Shaping a minibinder for a PqqD family protein from Anaerovibrio

An exposed strand edge flanked by greasy patches poses a double problem: a binder must line up backbone hydrogen bonds while covering nonpolar side chains on either side. The target here, a PqqD family protein from Anaerovibrio, presents such a site to an 81-residue minibinder. All structures and binding outcomes below are computed, not measured.

Target sequence: MLKPKNIFDLAYARNPAISWRQDEEGLVELTVENKGFFNRLVQKVFNRPAISYIKLDAIGSLVWLQLGQKDDVLSISEAVKEKFGQEAEPLLQRLGQFFNIMEQHQLIIRK

Starting binder: NNNNGDFKPMYVSFSPEAIKGFKAILALLKKGEFPQELVAEYKKMTESKISFLEYTPPGEGHKEAYELFKAILKELEKAEQ

Structure prediction before any mutation:
């Protein structure tokens, strides 16, 4: 079984089905269409798609943007530490939790 | 750890259309008009949505969606009977 003991051994990519944009301050907002949940029952009832919005804070936004350029968690963690310093600590715990929840909810895909 | 670590880098909001959709699903379940073949799939999906909302801080529509998902799950559990 290939279960890593350290999040820094892992690599991820953004889920390409997730649309996103940056706001005026550079913060990332993800747009998740609830297609699977509604597709067979209620989509015909509404003129517009049912959407969830996920707003990332400054650290989360940096992580998301870095995933466009690199895929390994260790390199992304180094970028976070370089930009945010002590504000990002405890880095391993915080990034590990963040990557785990994003993967669990299919915002990112493990390579 | 989680008690000291309020590292919650995302806030979740729902469009009015999403909220209306959740209400429509709940209404179908209460009327007995929800397709039986979809009950198990929607139960898993609803459980996942509840878990996600328990992780994320409340944004616009979050509390209402959370309560709707809990009600939907309860009706899906009844439909399995």
């Amino acid at each position: 079984m290939l279960k890593p003991k350290n999040i820094f051994d892992l690599a991820y990519a953004r889920n390409p089905a997730i649309s996103w944009r940056q706001d005026e301050e550079g913060l990332v907002e993800l747009t998740v269409e609830n297609k699977g949940f509604f597709n067979r029952l209620v989509q015909k009832v509404f003129n517009r798609p049912a959407i969830s919005y996920i707003k990332l804070d400054a650290i989360g936004s940096l992580v998301w943007l870095q995933l466009g350029q690199k895929d390994d968690v260790l390199s992304i963690s180094e970028a976070v530490k370089e930009k945010f310093g002590q504000e990002a600590e405890p880095l391993l715990q915080r990034l590990g939790q963040f990557f785990n929840i994003m993967e669990q909810h299919q915002l990112i895909i493990r390579k | 750890n989680n008690n000291n670590g309020d590292f919650k880098p995302m806030y979740v909001s729902f469009s009015p259309e999403a909220i209306k959709g959740f209400k429509a699903i709940l209404a179908l379940l209460k009327k007995g008009e929800f397709p039986q073949e979809l009950v198990a799939e929607y139960k898993k999906m609803t459980e996942s949505k509840i878990s996600f909302l328990e992780y994320t801080p409340p944004g616009e529509g979050h509390k209402e969606a959370y309560e709707l998902f809990k009600a939907i799950l309860k009706e899906l559990e009844k439909a399995e009977q």

In the starting model, the binder's strand pairs with target I51, Y53 and K55. The preceding loop lies against target I59, R94 and F98, while the binder's three helices gather around target F37.

The first step is F7H+G21M. Binder F7, in the leading loop, rests on target I59, R94 and F98; G21, in the first helix, grazes target F38 and F46. The pair is a predicted loss for binding. No reliable bound arrangement emerges. Histidine may be too polar for this patch, though methionine could share the blame.

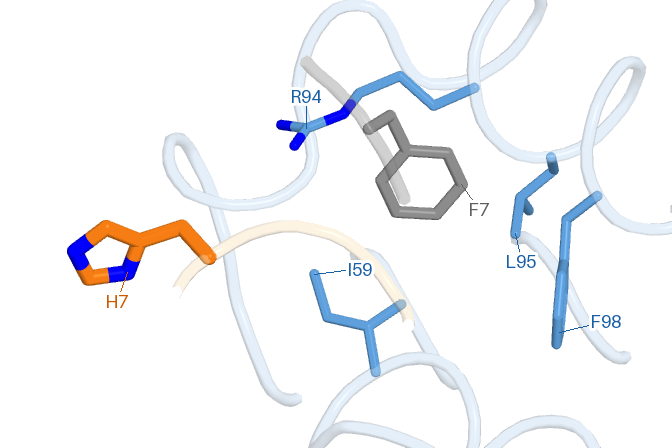
F7H overlaid on the earlier pose near target I59, R94 and F98, with the old side chain gray, the new one orange and target residues blue. In every panel, a dashed line is a polar contact in that particular model; the text goes by what most predictions agree on, which may be fewer bonds.

F7H+Y55V combines the same loop mutation with one in the second helix, where binder Y55 touches target Q97 and I101. This form is predicted to perform worse than the starting design. Its placement is uncertain, but both mutations shrink side chains that cover the same target helix, plausibly thinning the packing.

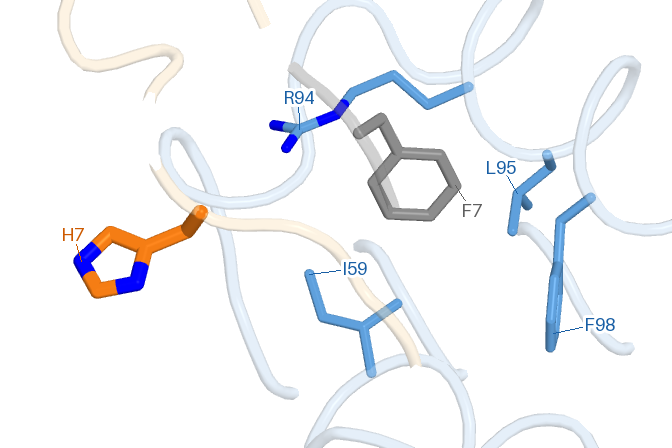
F7H overlaid on the earlier pose beside target I59, R94, L95 and F98.

In E41N+Y42P, the original binder E41 forms a salt bridge with target R40, and Y42 lies against target F37 while hydrogen bonding to the target backbone at G36 and F37. There is reason to expect weaker binding. The new contacts cannot be trusted; proline lacks tyrosine's hydroxyl and probably disturbs the second helix, while asparagine removes a charge.

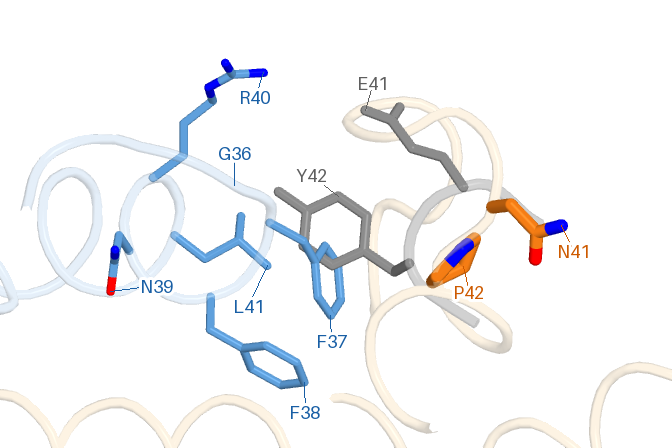
E41N+Y42P near target G36, F37 and R40.

F14Y+F52Y adds hydroxyls to two binder rings: F14, on the strand against target S52, and F52, on the second helix against target I54, I101 and H105. Computed binding comes out weaker than for the starting design. The complex is poorly defined, so the cost of burying an unpaired hydroxyl is only a possible explanation.

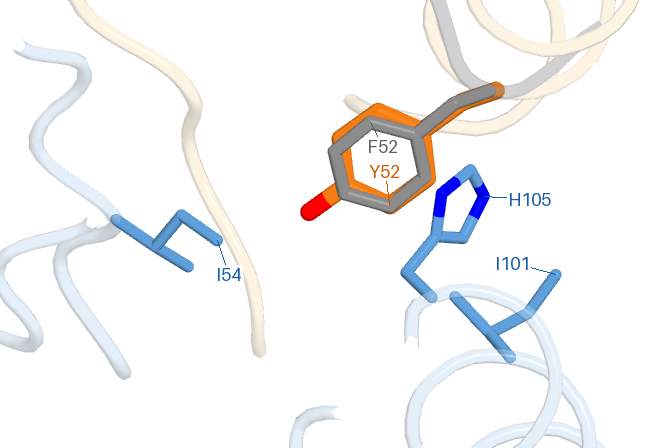
F52Y beside target I54, I101 and H105.

F22V+Y55R replaces binder F22, which meets target F37 and F38 from the first helix, and Y55, the neighbor of target Q97 and I101. In summary, the prediction is a large setback. No dependable pose results, perhaps because both nonpolar patches lose aromatic cover at once.

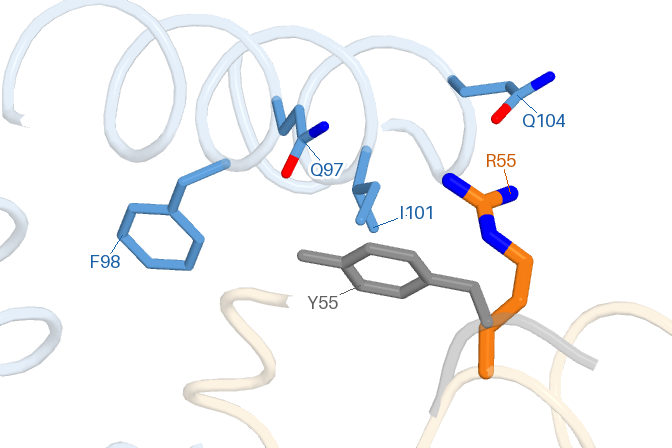
Y55R near target Q97, F98, I101 and Q104.

Next comes Y11F+S51K. Binder Y11 pairs through its backbone with target K55, and S51, in the second helix, only brushes target Q104. The change is a modelled loss for binding, with no clear docking geometry. The old contacts do not explain this, since phenylalanine can make the same backbone bond.

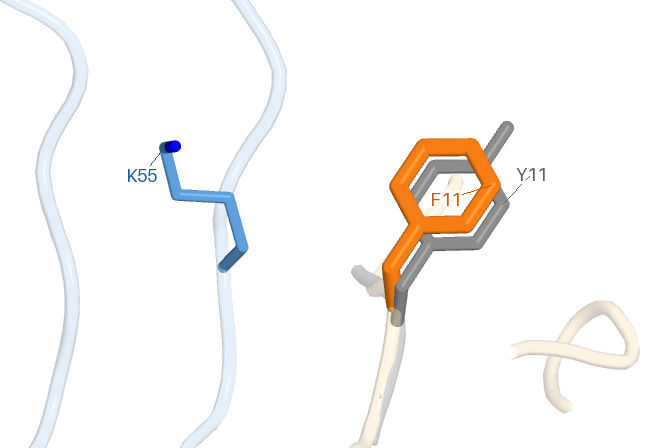
Y11F beside target K55.

F34W+F69H alters binder F34, in a loop against target L41, and F69, in the third helix against target F37. Against the target, this form is expected to fare worse than the starting design. Its pose is unresolved. Tryptophan may crowd the loop, or histidine may be a poor partner for the target's phenyl ring.

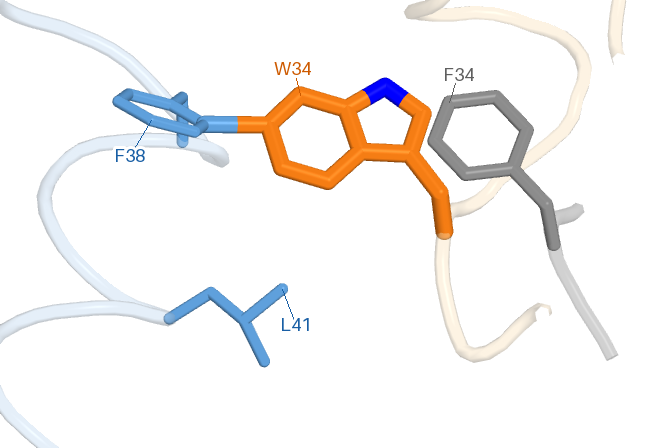
F34W near target F38 and L41.

K20L+I25Y changes the binder's first helix, where K20 skims target F46 and I25 nestles against target F37 and F38. The calculation suggests that binding becomes weaker. It yields no convincing complex; tyrosine might be too long for the space isoleucine fills, but the two effects cannot be separated.

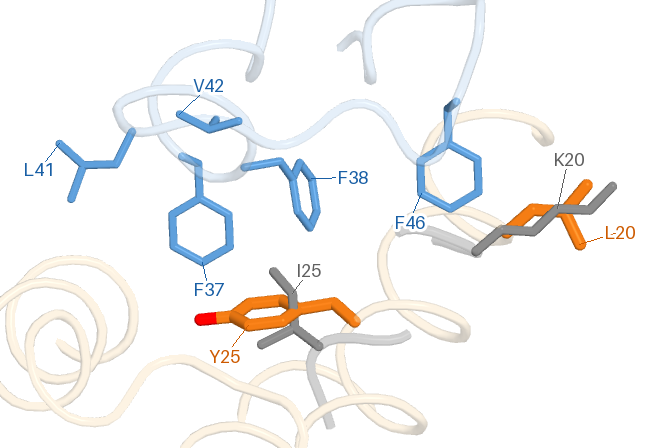
K20L+I25Y near target F37, F38, V42 and F46.

F7H+F14Y replaces the binder rings that touch target I59, R94 and F98 from the loop and target S52 from the strand. Predicted binding comes out weaker than for the starting design, again without a settled pose. Histidine at binder position 7 has now fared poorly with three different partners, which casts suspicion on it without isolating it.

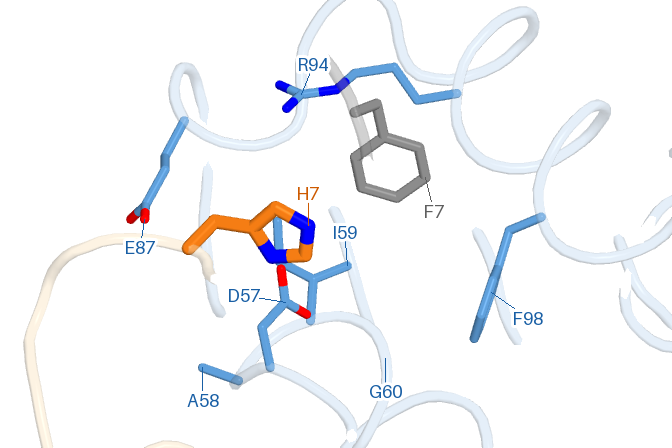
F7H overlaid on the earlier pose near target D57, I59, R94 and F98.

In N1E+P9L, binder N1 has no lasting target contact, while P9, just before the strand, shares a backbone hydrogen bond with target D57 and touches target F98. The computed verdict is a setback. The binder's position is uncertain; leucine may be too bulky here. The starting design remains the best design so far.

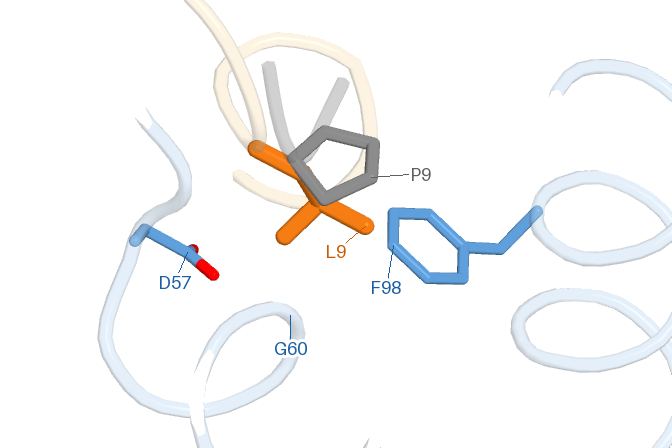
P9L near target D57, G60 and F98.

K8F+K78A replaces two binder lysines, in the leading loop and third helix, neither in steady contact with the target. The pair is a predicted gain for binding and is carried forward. Binder F8 settles among target I59, G60, R94, L95 and F98, while A78 stays off the interface, so burial of the new ring is the likelier cause. Nearby, binder F7 trades target R94 for Q97, and P9 leaves target F98.

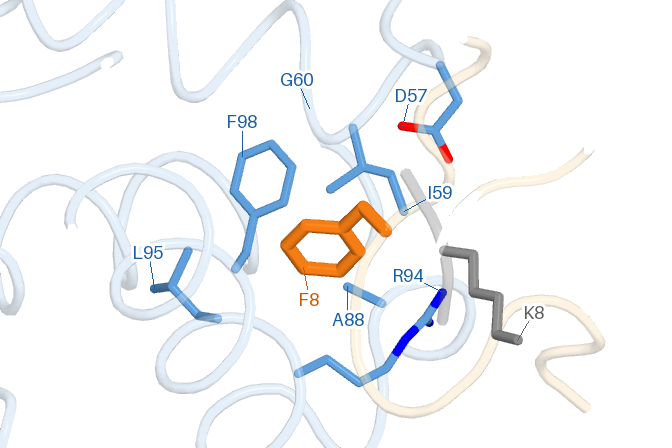
K8F among target I59, G60, R94, L95 and F98.

L38K+M45K puts two lysines in the second helix, where binder L38 leans on target R40 and L41, and M45 on target F37. This form is predicted to perform better than the best design so far, and replaces it. Binder K45 still lies against target F37 and adds a hydrogen bond to the backbone of target G36. Binder K38 makes no steady contact, and E41 loses its salt bridge to target R40. Lysine plausibly suits position 45 because its hydrocarbon stem covers the ring while its amine reaches a carbonyl, though neither mutation is tested alone.

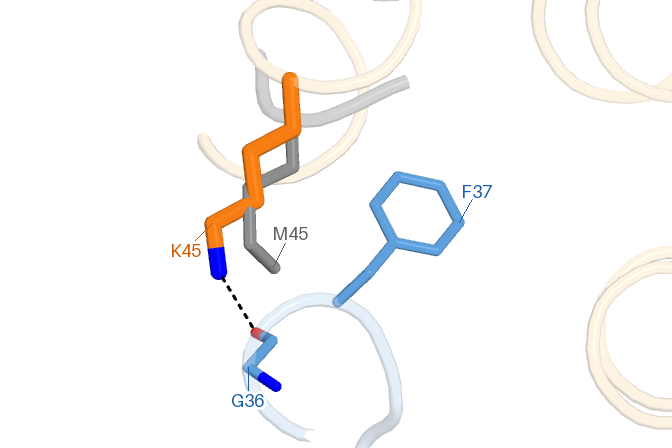
M45K beside target G36 and F37.

P9A+F69Y follows. Binder P9 touches target D57 and bonds to its backbone, and F69 contacts target F37. There is reason to expect much stronger binding, and both mutations are kept. Binder A9 only grazes the target, and the backbone bond to target D57 passes to binder F8. Binder D6 gains a salt bridge with target R94, F7 reaches target M102, and Y69 stays on target F37, although M10 leaves target I54 and F98. A small, less constrained residue may let the loop reseat, but the new hydroxyl could also contribute.

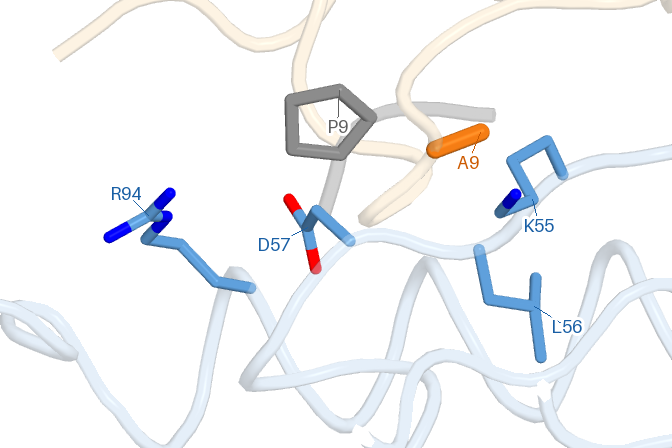
P9A near target K55, L56, D57 and R94.

Y11W+T46W enlarges binder Y11, which pairs with and rests on target K55, and T46, a second-helix residue at the fringe of target F37. Modelled binding comes out far weaker than for the best design so far. Binder W11 keeps its contacts and adds target D57, while W46 merely brushes target F38. Binder F22 loses target F37 and A24 loses target V42, suggesting that the added bulk displaces the helices, despite some new contacts elsewhere.

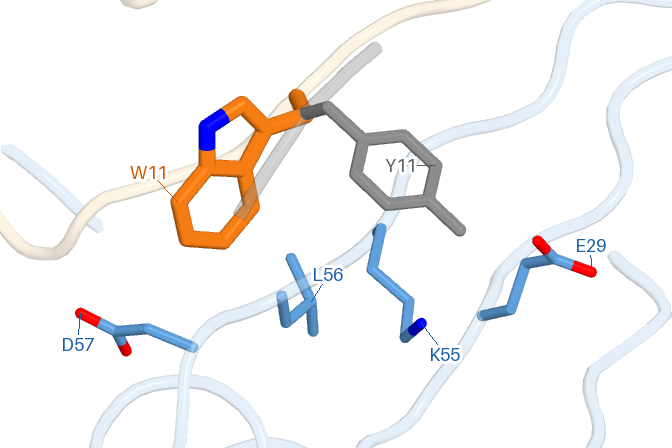
Y11W near target E29, K55 and D57.

F7H+G21M returns on the altered binder, where F7 now contacts target F98, I101 and M102, and G21 lightly touches target F38, V42 and F46. The prediction amounts to a large setback. Binder H7 scarcely reaches target R94, while M21 presses against target N34, F38, N39, V42 and A50. The backbone bond to target D57 reverts from binder F8 to A9, and M10 loses its bond to target K55. Methionine's packing apparently cannot offset the lost ring and shifted pairing, and may itself force the shift.

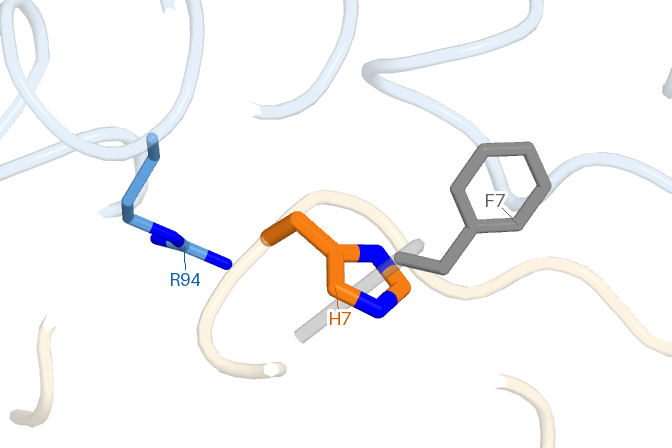
F7H near target R94, with the old binder overlaid on the new pose.

A9W+S15I changes both ends of the binder's strand. A9 skims target K55, L56 and D57, while S15 hydrogen bonds to target I51 through both backbone and side chain. The pair is a large predicted loss for binding. Binder W9 contacts target I59, R94, L95 and F98 and takes over the backbone bond to target D57, while binder D6 loses its salt bridge. Binder I15 keeps its backbone bond and touches target Y53 but has no hydroxyl to donate. Tryptophan may compete with binder F8 for one pocket, and the missing serine bond may add to the cost.

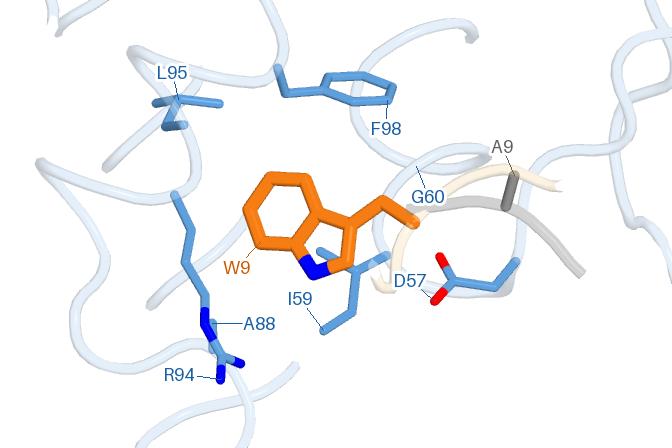
A9W among target D57, I59, R94, L95 and F98.

The best design overall carries K8F+P9A+L38K+M45K+F69Y+K78A. It is predicted to bind far better than the start, with a confidently modelled interface.

Final binder: NNNNGDFFAMYVSFSPEAIKGFKAILALLKKGEFPQEKVAEYKKKTESKISFLEYTPPGEGHKEAYELYKAILKELEAAEQ

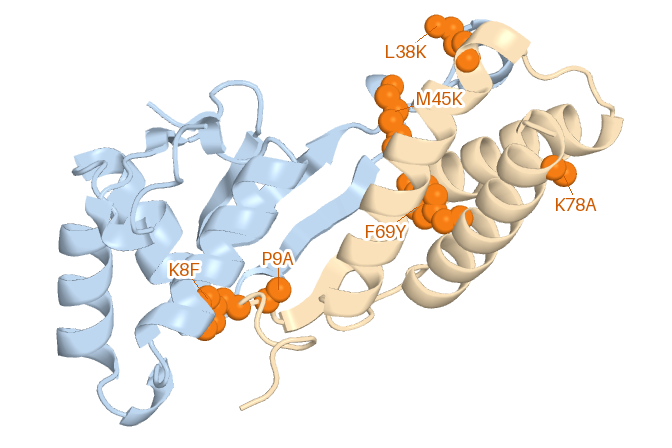
The final complex, with the target pale blue, the binder pale orange and side chains that differ from the start as orange spheres.

Because mutations come in pairs, the preferences of single positions are inferences. At the center, the predictions favor backbone pairing from binder F8, M10, Y11, S13 and S15 to target D57, K55, Y53 and I51, with a small residue at binder position 9 and a serine hydroxyl at 15. Acidic binder residues D6 and E17 bracket this run by meeting target R94 and R48.

On one flank, they favor phenylalanines at binder positions 7, 8 and 52 and tyrosine at 55, covering the patch around target F98 and I101. On the other, target F37 is best surrounded by nonpolar binder F22 and I25, the ring of Y69, and side chains such as Y42 and K45 that both pack and hydrogen bond to the target backbone. The predictions argue against shrinking the interface rings or swapping them for histidine or arginine, against proline within the second helix, and against added bulk that wins local contacts while unseating the strand or helices.